# Side-chain swaps in a minibinder against ZapA

The target is cell division protein ZapA.

Target sequence: MNPERLQLKGMLAESKKNFRTLDTEASGLVILIRALLNPYEDIKNLDMDKVLVTVQRLKEVSEEMRTLSEKIKRLESEFEQ

Starting binder sequence: NNPESKVLWPDKVKAELRKMLSDLLAVGKRVLEADPDNEELKKAIKDVEDAIAALADPKIELIDKDEVFSAKEELASLIMDFIESQ

Here is the predicted structure of the unmutated complex.
């Protein structure tokens, strides 16, 4: 494998690892949001400030995952050429 | 002592709460693996485990909802603290 293809292989592997890490965090954030939004608790007792912070983090993670997904698609295309 | 905190939940509600608490517990245990000396987190995990057990115990007809929700909130708060520290 020539040096350029080896570099592409390494970049692709790193990007996929980062995507999996974010996906794991996203799953945990979704679980946390659902626990914070307890339907059996009085609405006045919900900690809505924590809900907002958690949702904002999930939004950031989802945006990073979308960017990485596009990068992975580009790298996979380059590697196959 | 809050007499309004004791509730008779249908089995379906108990099952839904056990599932939510179990999912949250799994997240908490992953955090503990990353932060193994966190004694507050160990206690919060234990308290959620006890809440799940109470919700599963057929001998416990009246559930103390404040204890269950307090355990959930403490674990959720400690998970939040860990996420924010990253």
């Amino acid at each position: 494998m020539n040096p350029e293809r080896l570099q592409l292989k390494g970049m692709l592997a790193e990007s996929k690892k980062n995507f999996r890490t974010l996906d794991t965090e996203a799953s945990g954030l979704v679980i946390l949001i659902r626990a914070l939004l307890n339907p059996y608790e009085d609405i006045k007792n919900l900690d809505m400030d924590k809900v907002l912070v958690t949702v904002q983090r999930l939004k950031e993670v989802s945006e990073e995952m979308r960017t990485l997904s596009e990068k992975i698609k580009r790298l996979e295309s380059e590697f196959e050429q | 002592n809050n007499p309004e905190s004791k509730v008779l939940w249908p089995d379906k509600v108990k099952a839904e709460l056990r599932k939510m608490l179990s999912d949250l517990l799994a997240v908490g245990k992953r955090v503990l693996e990353a932060d193994p000396d966190n004694e507050e987190l160990k206690k919060a995990i234990k308290d959620v485990e006890d809440a799940i057990a109470a919700l599963a115990d057929p001998k416990i007809e009246l559930i103390d909802k404040d204890e269950v929700f307090s355990a959930k909130e403490e674990l959720a708060s400690l998970i939040m603290d860990f996420i924010e520290s990253q």

All structures and outcomes here are computed predictions, with nothing measured experimentally.

## 1. Mutant I83Y

Following I83Y, the binder is predicted to bind far more tightly than the starting design. I83, in the binder's third helix, only grazes target E25, L29, L32 and R57, whereas tyrosine rests against E25 and L29. Its longer, broader side chain probably covers surface that isoleucine can hardly reach. This mutant becomes the running best.

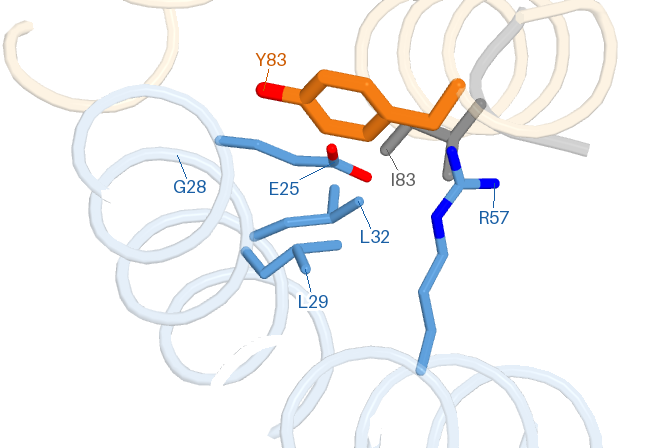
I83Y, with the old side chain gray, the new one orange, and target E25, G28, L29, L32 and R57 blue. In every panel, a dashed line is a polar contact in that particular model; only those that persist from model to model count as bonds in the text.

## 2. Mutant F69N

For F69N, the predicted verdict is a severely impaired binder. In helix 3, F69 lies against the target loop residues N38, Y40 and E41. The smaller, polar asparagine merely brushes N38 and E41, suggesting that this loop needs a broad ring against it. Elsewhere, binder L24 loses target L32, and binder M80 trades target K50 for T54. The swap is dropped.

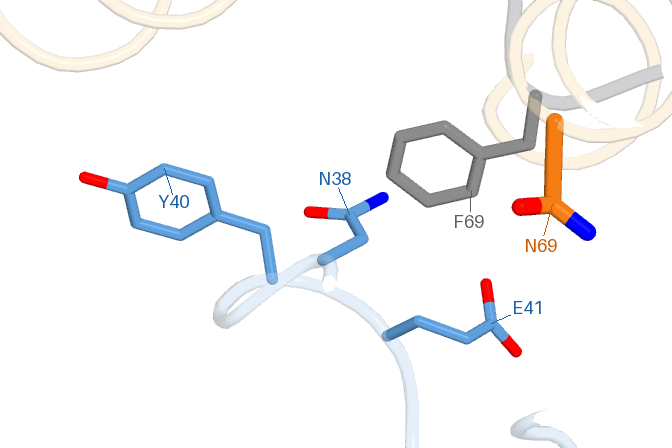
F69N beside target N38, Y40 and E41.

## 3. Mutant V13F

In the V13F mutant, modelled recognition of the target is far poorer than in the running best. V13, in helix 1, sits against target Y40. A rigid phenyl ring may be too bulky there, but the mutant cannot be placed reliably on the target, so its contacts are unknown. Valine stays.

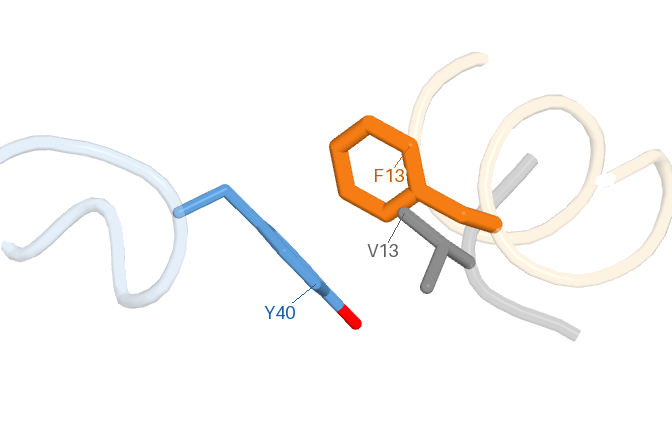
V13F next to target Y40.

## 4. Mutant L17K

L17K seems to diminish predicted affinity sharply. L17 is another helix 1 residue that presses on target Y40, while lysine only skims N38 and Y40. Binder F69 also loses its contact with Y40. Replacing a branched hydrocarbon with a charged chain plausibly loosens the nonpolar cluster around that ring, and leucine is retained.

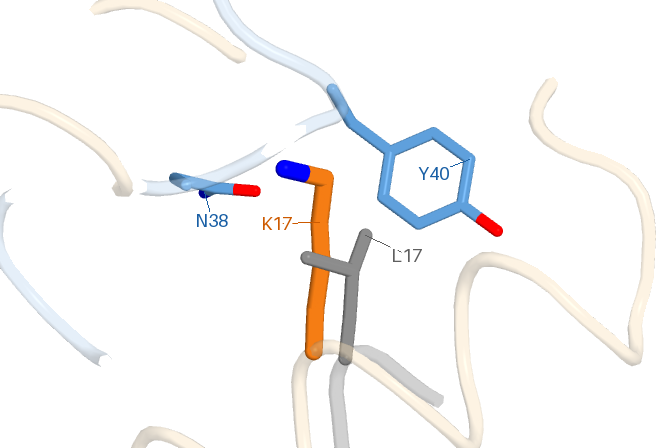
L17K with target N38 and Y40.

## 5. Mutant K72R

Following K72R, the binder is expected to hold the target far less tightly. K72, in helix 3, lies against target A35 and donates a hydrogen bond to its backbone. Arginine keeps the positive charge but yields no trustworthy model of the complex. Its wide, flat guanidinium group may not fit where lysine's compact amine does. The running best keeps lysine.

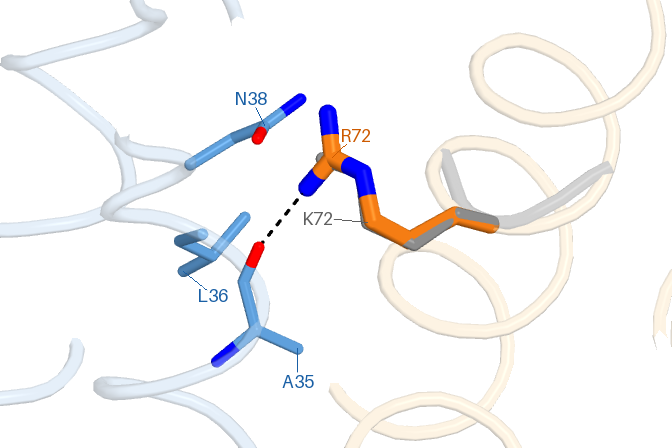
K72R near target A35, L36 and N38.

## 6. Mutant Y83R

The computed verdict on Y83R is a much weaker binder. Y83 covers target E25 and L29 from helix 3, and with arginine the binding arrangement becomes uncertain. Although arginine could in principle pair with E25, the ring's packing surface appears to matter more than a complementary charge. Tyrosine is kept.

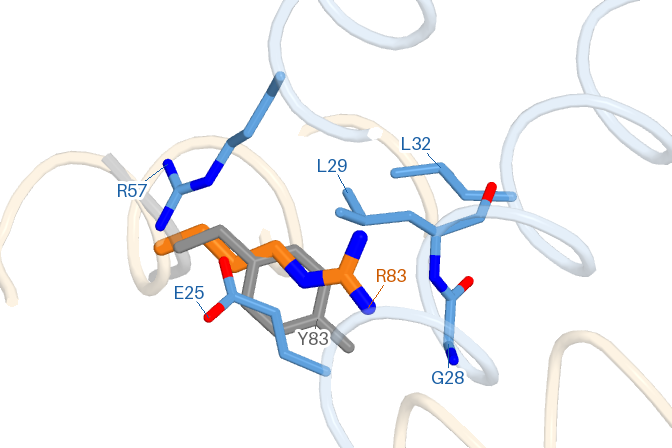
Y83R, overlaid on the earlier design's pose, with target E25, G28, L29, L32 and R57.

## 7. Mutant F69D

With F69D, predicted recognition falls far below that of the running best. The swap removes the helix 3 ring that meets target N38, Y40 and E41, and no dependable pose emerges. Aspartate offers little nonpolar surface, and its negative charge would probably repel E41. It is discarded.

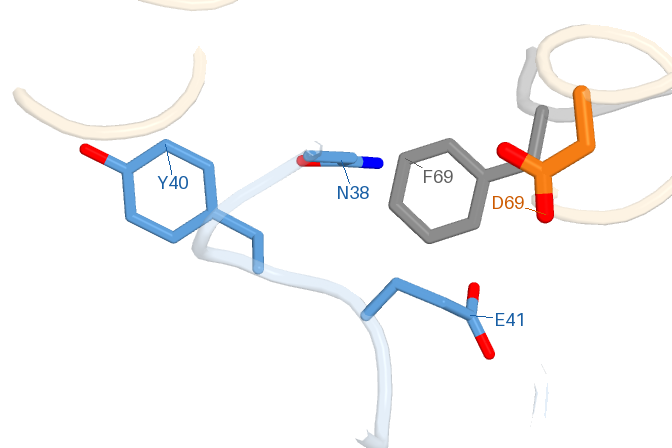
F69D alongside target N38, Y40 and E41.

## 8. Mutant L24F

L24F appears to cut modelled affinity greatly. L24, in helix 1, touches target L32 and A35. Phenylalanine keeps both and adds I31, while binder M80 loses target L32. These contacts alone do not explain so large a drop, though the ring may crowd its neighbours. Leucine remains.

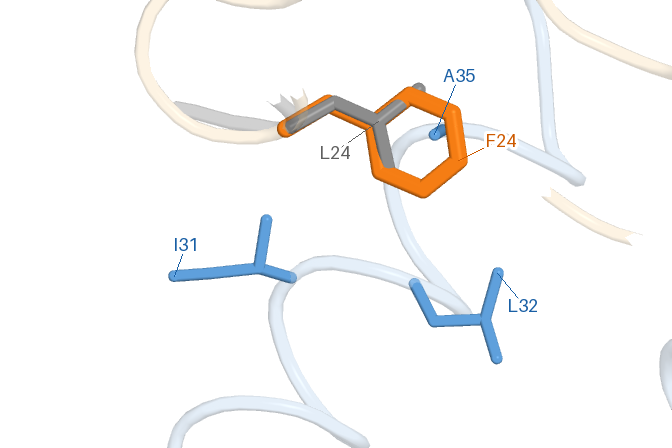
L24F with target I31, L32 and A35.

## 9. Mutant F69S

After F69S, binding is predicted to be far weaker. Serine is much too short to replace the helix 3 ring across target N38, Y40 and E41, and the complex is no longer modelled with confidence. Since serine is uncharged, losing the ring seems enough to do the damage. The swap is not kept.

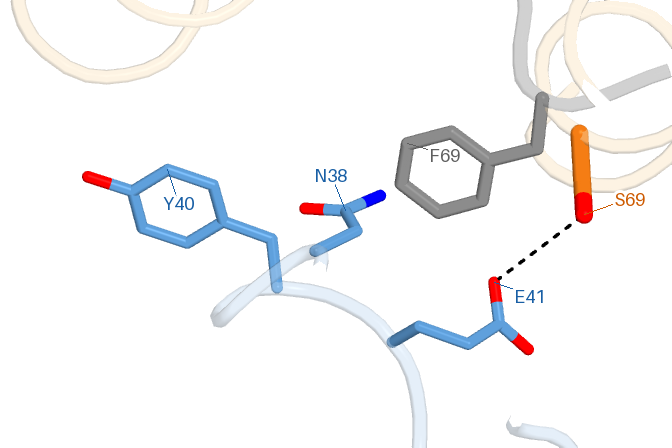
F69S near target N38, Y40 and E41.

## 10. Mutant V13K

For V13K, the prediction is an impaired binder. Lysine reaches from helix 1 to target Y40 just as valine does, so no lost contact accounts for the decline. One possibility is the cost of placing a charge in a partly sheltered, nonpolar spot. The running best is unchanged.

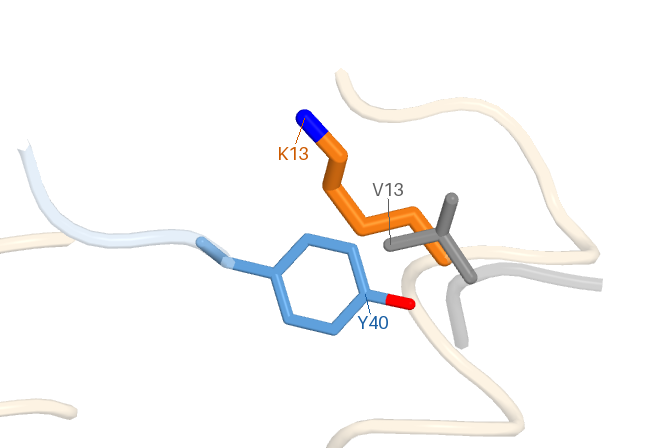
V13K beside target Y40.

## 11. Mutant M80F

In the M80F mutant, computed recognition is greatly improved over the running best. M80, in helix 3, contacts target L32 and K50. Phenylalanine lies against K50 and V53, and the neighbouring binder residue I79 takes up target L32. A flat, rigid ring likely suits the nonpolar surface formed by V53 and the hydrocarbon stem of K50. M80F joins I83Y in the running best.

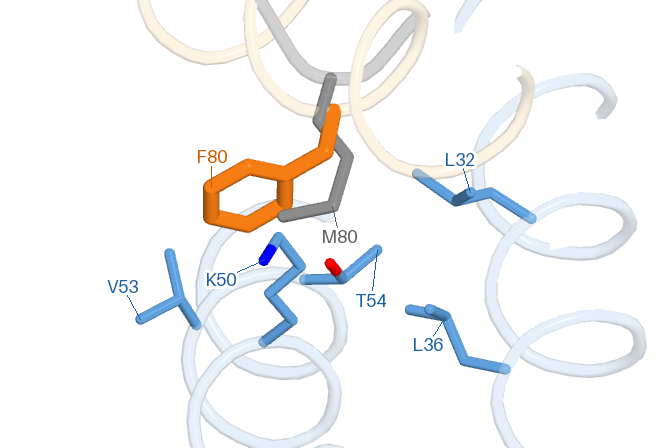
M80F among target L32, L36, K50, V53 and T54.

## 12. Mutant E16D

E16D seems to enhance predicted affinity. At this helix 1 position, both acids touch target Y40 and form a hydrogen bond with it, so the contacts leave the gain unexplained. Aspartate is one methylene shorter and may give up less freedom in making the same bond. The running best is now I83Y+M80F+E16D.

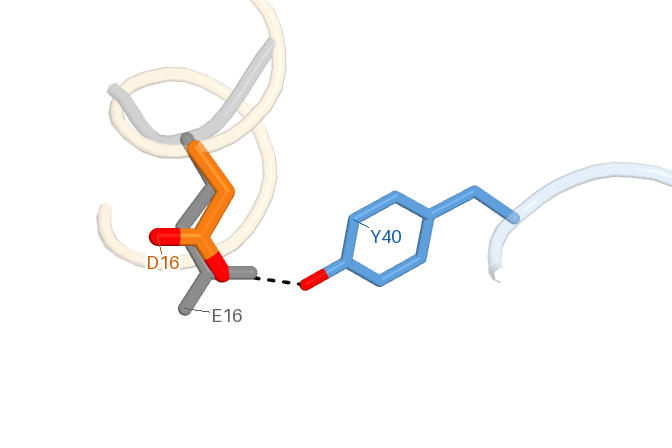
E16D next to target Y40.

## 13. Mutant A76F

Following A76F, the binder is expected to bind much less tightly. A76, in helix 3, makes only glancing contact with target L32 and L36. Phenylalanine engages both, along with K50, and binder F80 gains target T54. However, binder L24 loses target L32 and A35, and binder F69 loses target Y40. The ring may act as a wedge, gaining local contact while prying other parts of the interface apart. Alanine stays.

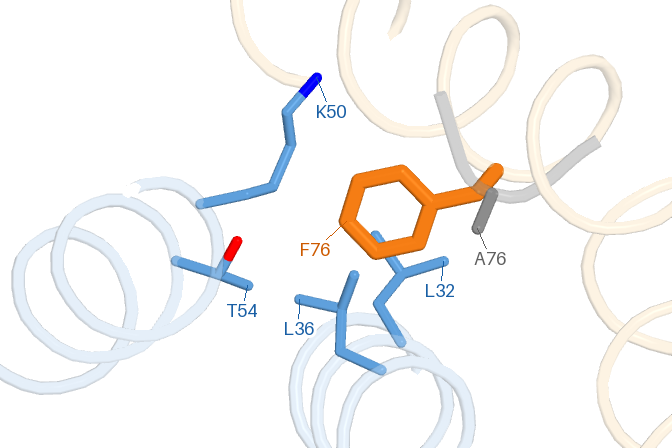
A76F with target L32, L36, K50 and T54.

## 14. Mutant F69Y

The modelled verdict on F69Y is a roughly equivalent binder. In the running best, F69 reaches from helix 3 to target Y40 and E41. Tyrosine still rests on E41, but exchanges packing against Y40 for a hydrogen bond to its backbone. Set beside asparagine, aspartate and serine, this suggests that the aromatic ring is the important feature. With no clear gain, phenylalanine is retained.

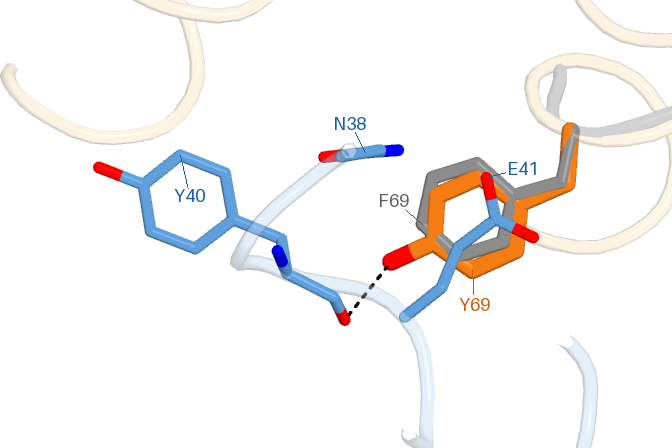
F69Y beside target N38, Y40 and E41.

## 15. Mutant S77N

With S77N, predicted recognition is about equal to that of the running best. S77, in helix 3, scarcely reaches target K50, whereas asparagine forms a hydrogen bond with it. That bond may simply replace ones both groups would otherwise make with water, giving little net benefit. Serine is kept.

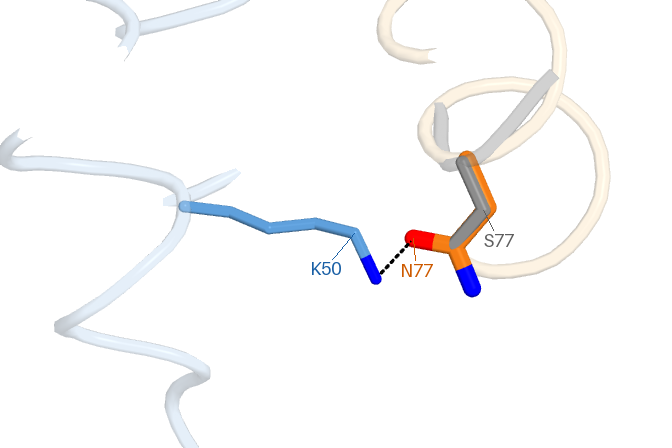
S77N near target K50.

## 16. Mutant I79F

I79F appears to lower computed affinity steeply. Either side chain contacts target L32 from helix 3, but the surroundings shift. Binder L24 loses target L32, and binder K72 loses its salt bridge to target E41. Binder F69 gains contact with target N38 and binder S77 gains a hydrogen bond to target K50, evidently without compensating. The larger ring probably disturbs the fit around L32, and the swap is dropped.

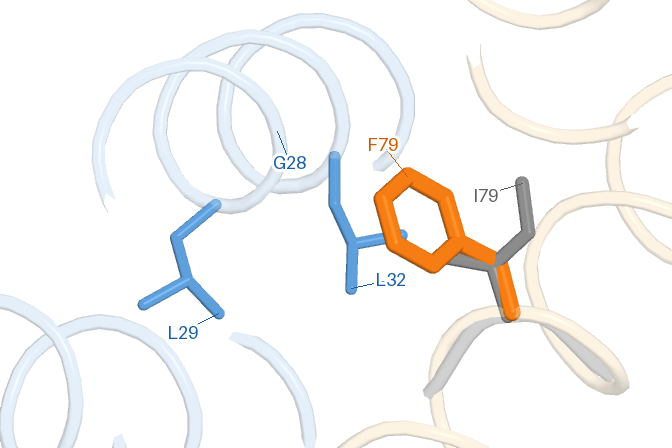
I79F with target G28, L29 and L32.

## 17. Mutant I79P

After I79P, the predicted grip on the target is far weaker. Isoleucine sits against target L32, while the proline mutant has no reliable placement. Proline lacks the backbone NH used in helical hydrogen bonding, so it may distort helix 3 just before binder F80 and Y83. Isoleucine remains.

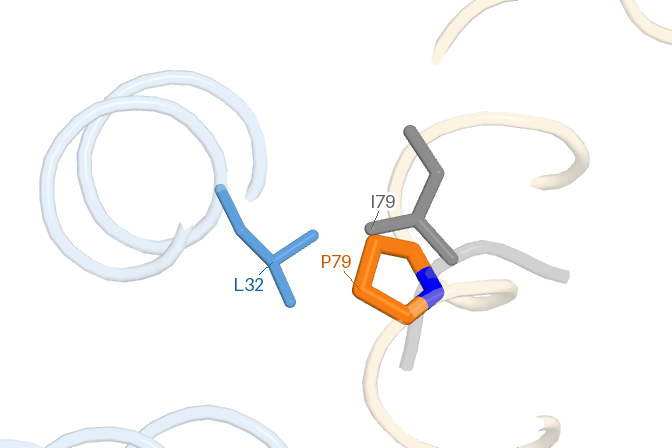
I79P, overlaid on the earlier design's pose, with target L32.

## 18. Mutant V13M

For V13M, the predicted verdict is a binder of about the same strength. Methionine preserves the contact between helix 1 and target Y40. Being more flexible than phenylalanine and, unlike lysine, uncharged, it can presumably adapt to this nonpolar space. The running best keeps valine.

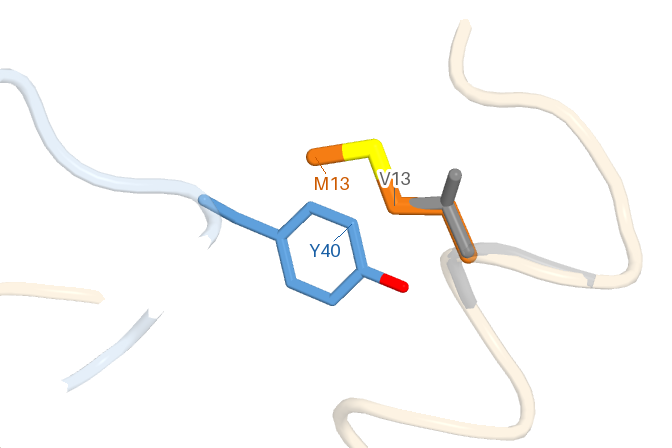
V13M beside target Y40.

## The final design and what ZapA wants

The best design overall is E16D+M80F+I83Y. Its interface is modelled with confidence, and it is predicted to bind far better than the start.

Final binder sequence: NNPESKVLWPDKVKADLRKMLSDLLAVGKRVLEADPDNEELKKAIKDVEDAIAALADPKIELIDKDEVFSAKEELASLIFDFYESQ

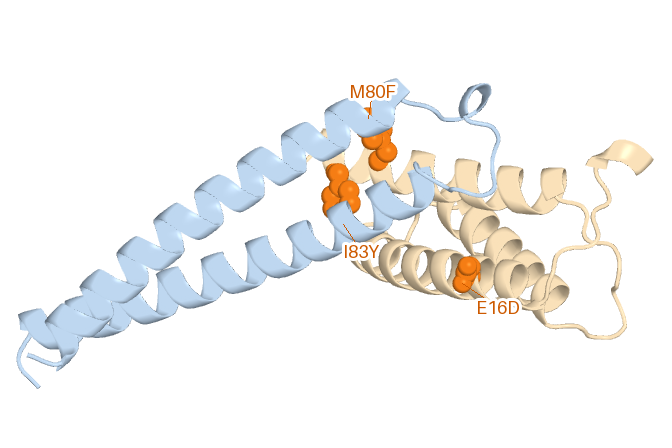
The whole final complex, with the target pale blue, the binder pale orange, and side chains that differ from the start as orange spheres.

At the target loop, the predictions favor surrounding Y40 with valine or methionine at binder position 13, a hydrogen-bonding aspartate at 16, leucine at 17, and phenylalanine or tyrosine at 69. Lysine is preferred to arginine at 72, where it meets the backbone of target A35 and the charge of E41.

Along the target helices, they favor aromatic rings at two binder positions: F80 against target K50 and V53, and Y83 across target E25, G28, L29 and L32. Closer to the middle of the interface, around target L32, they favor the smaller aliphatic side chains of binder L24, A76 and I79.

The predictions disfavor phenylalanine at binder positions 13, 24, 76 and 79, positive charge at 13, 17 and 83, small polar residues at 69, and proline at 79. An added contact or hydrogen bond does not by itself improve predicted binding, especially when established contacts are lost to make room for it.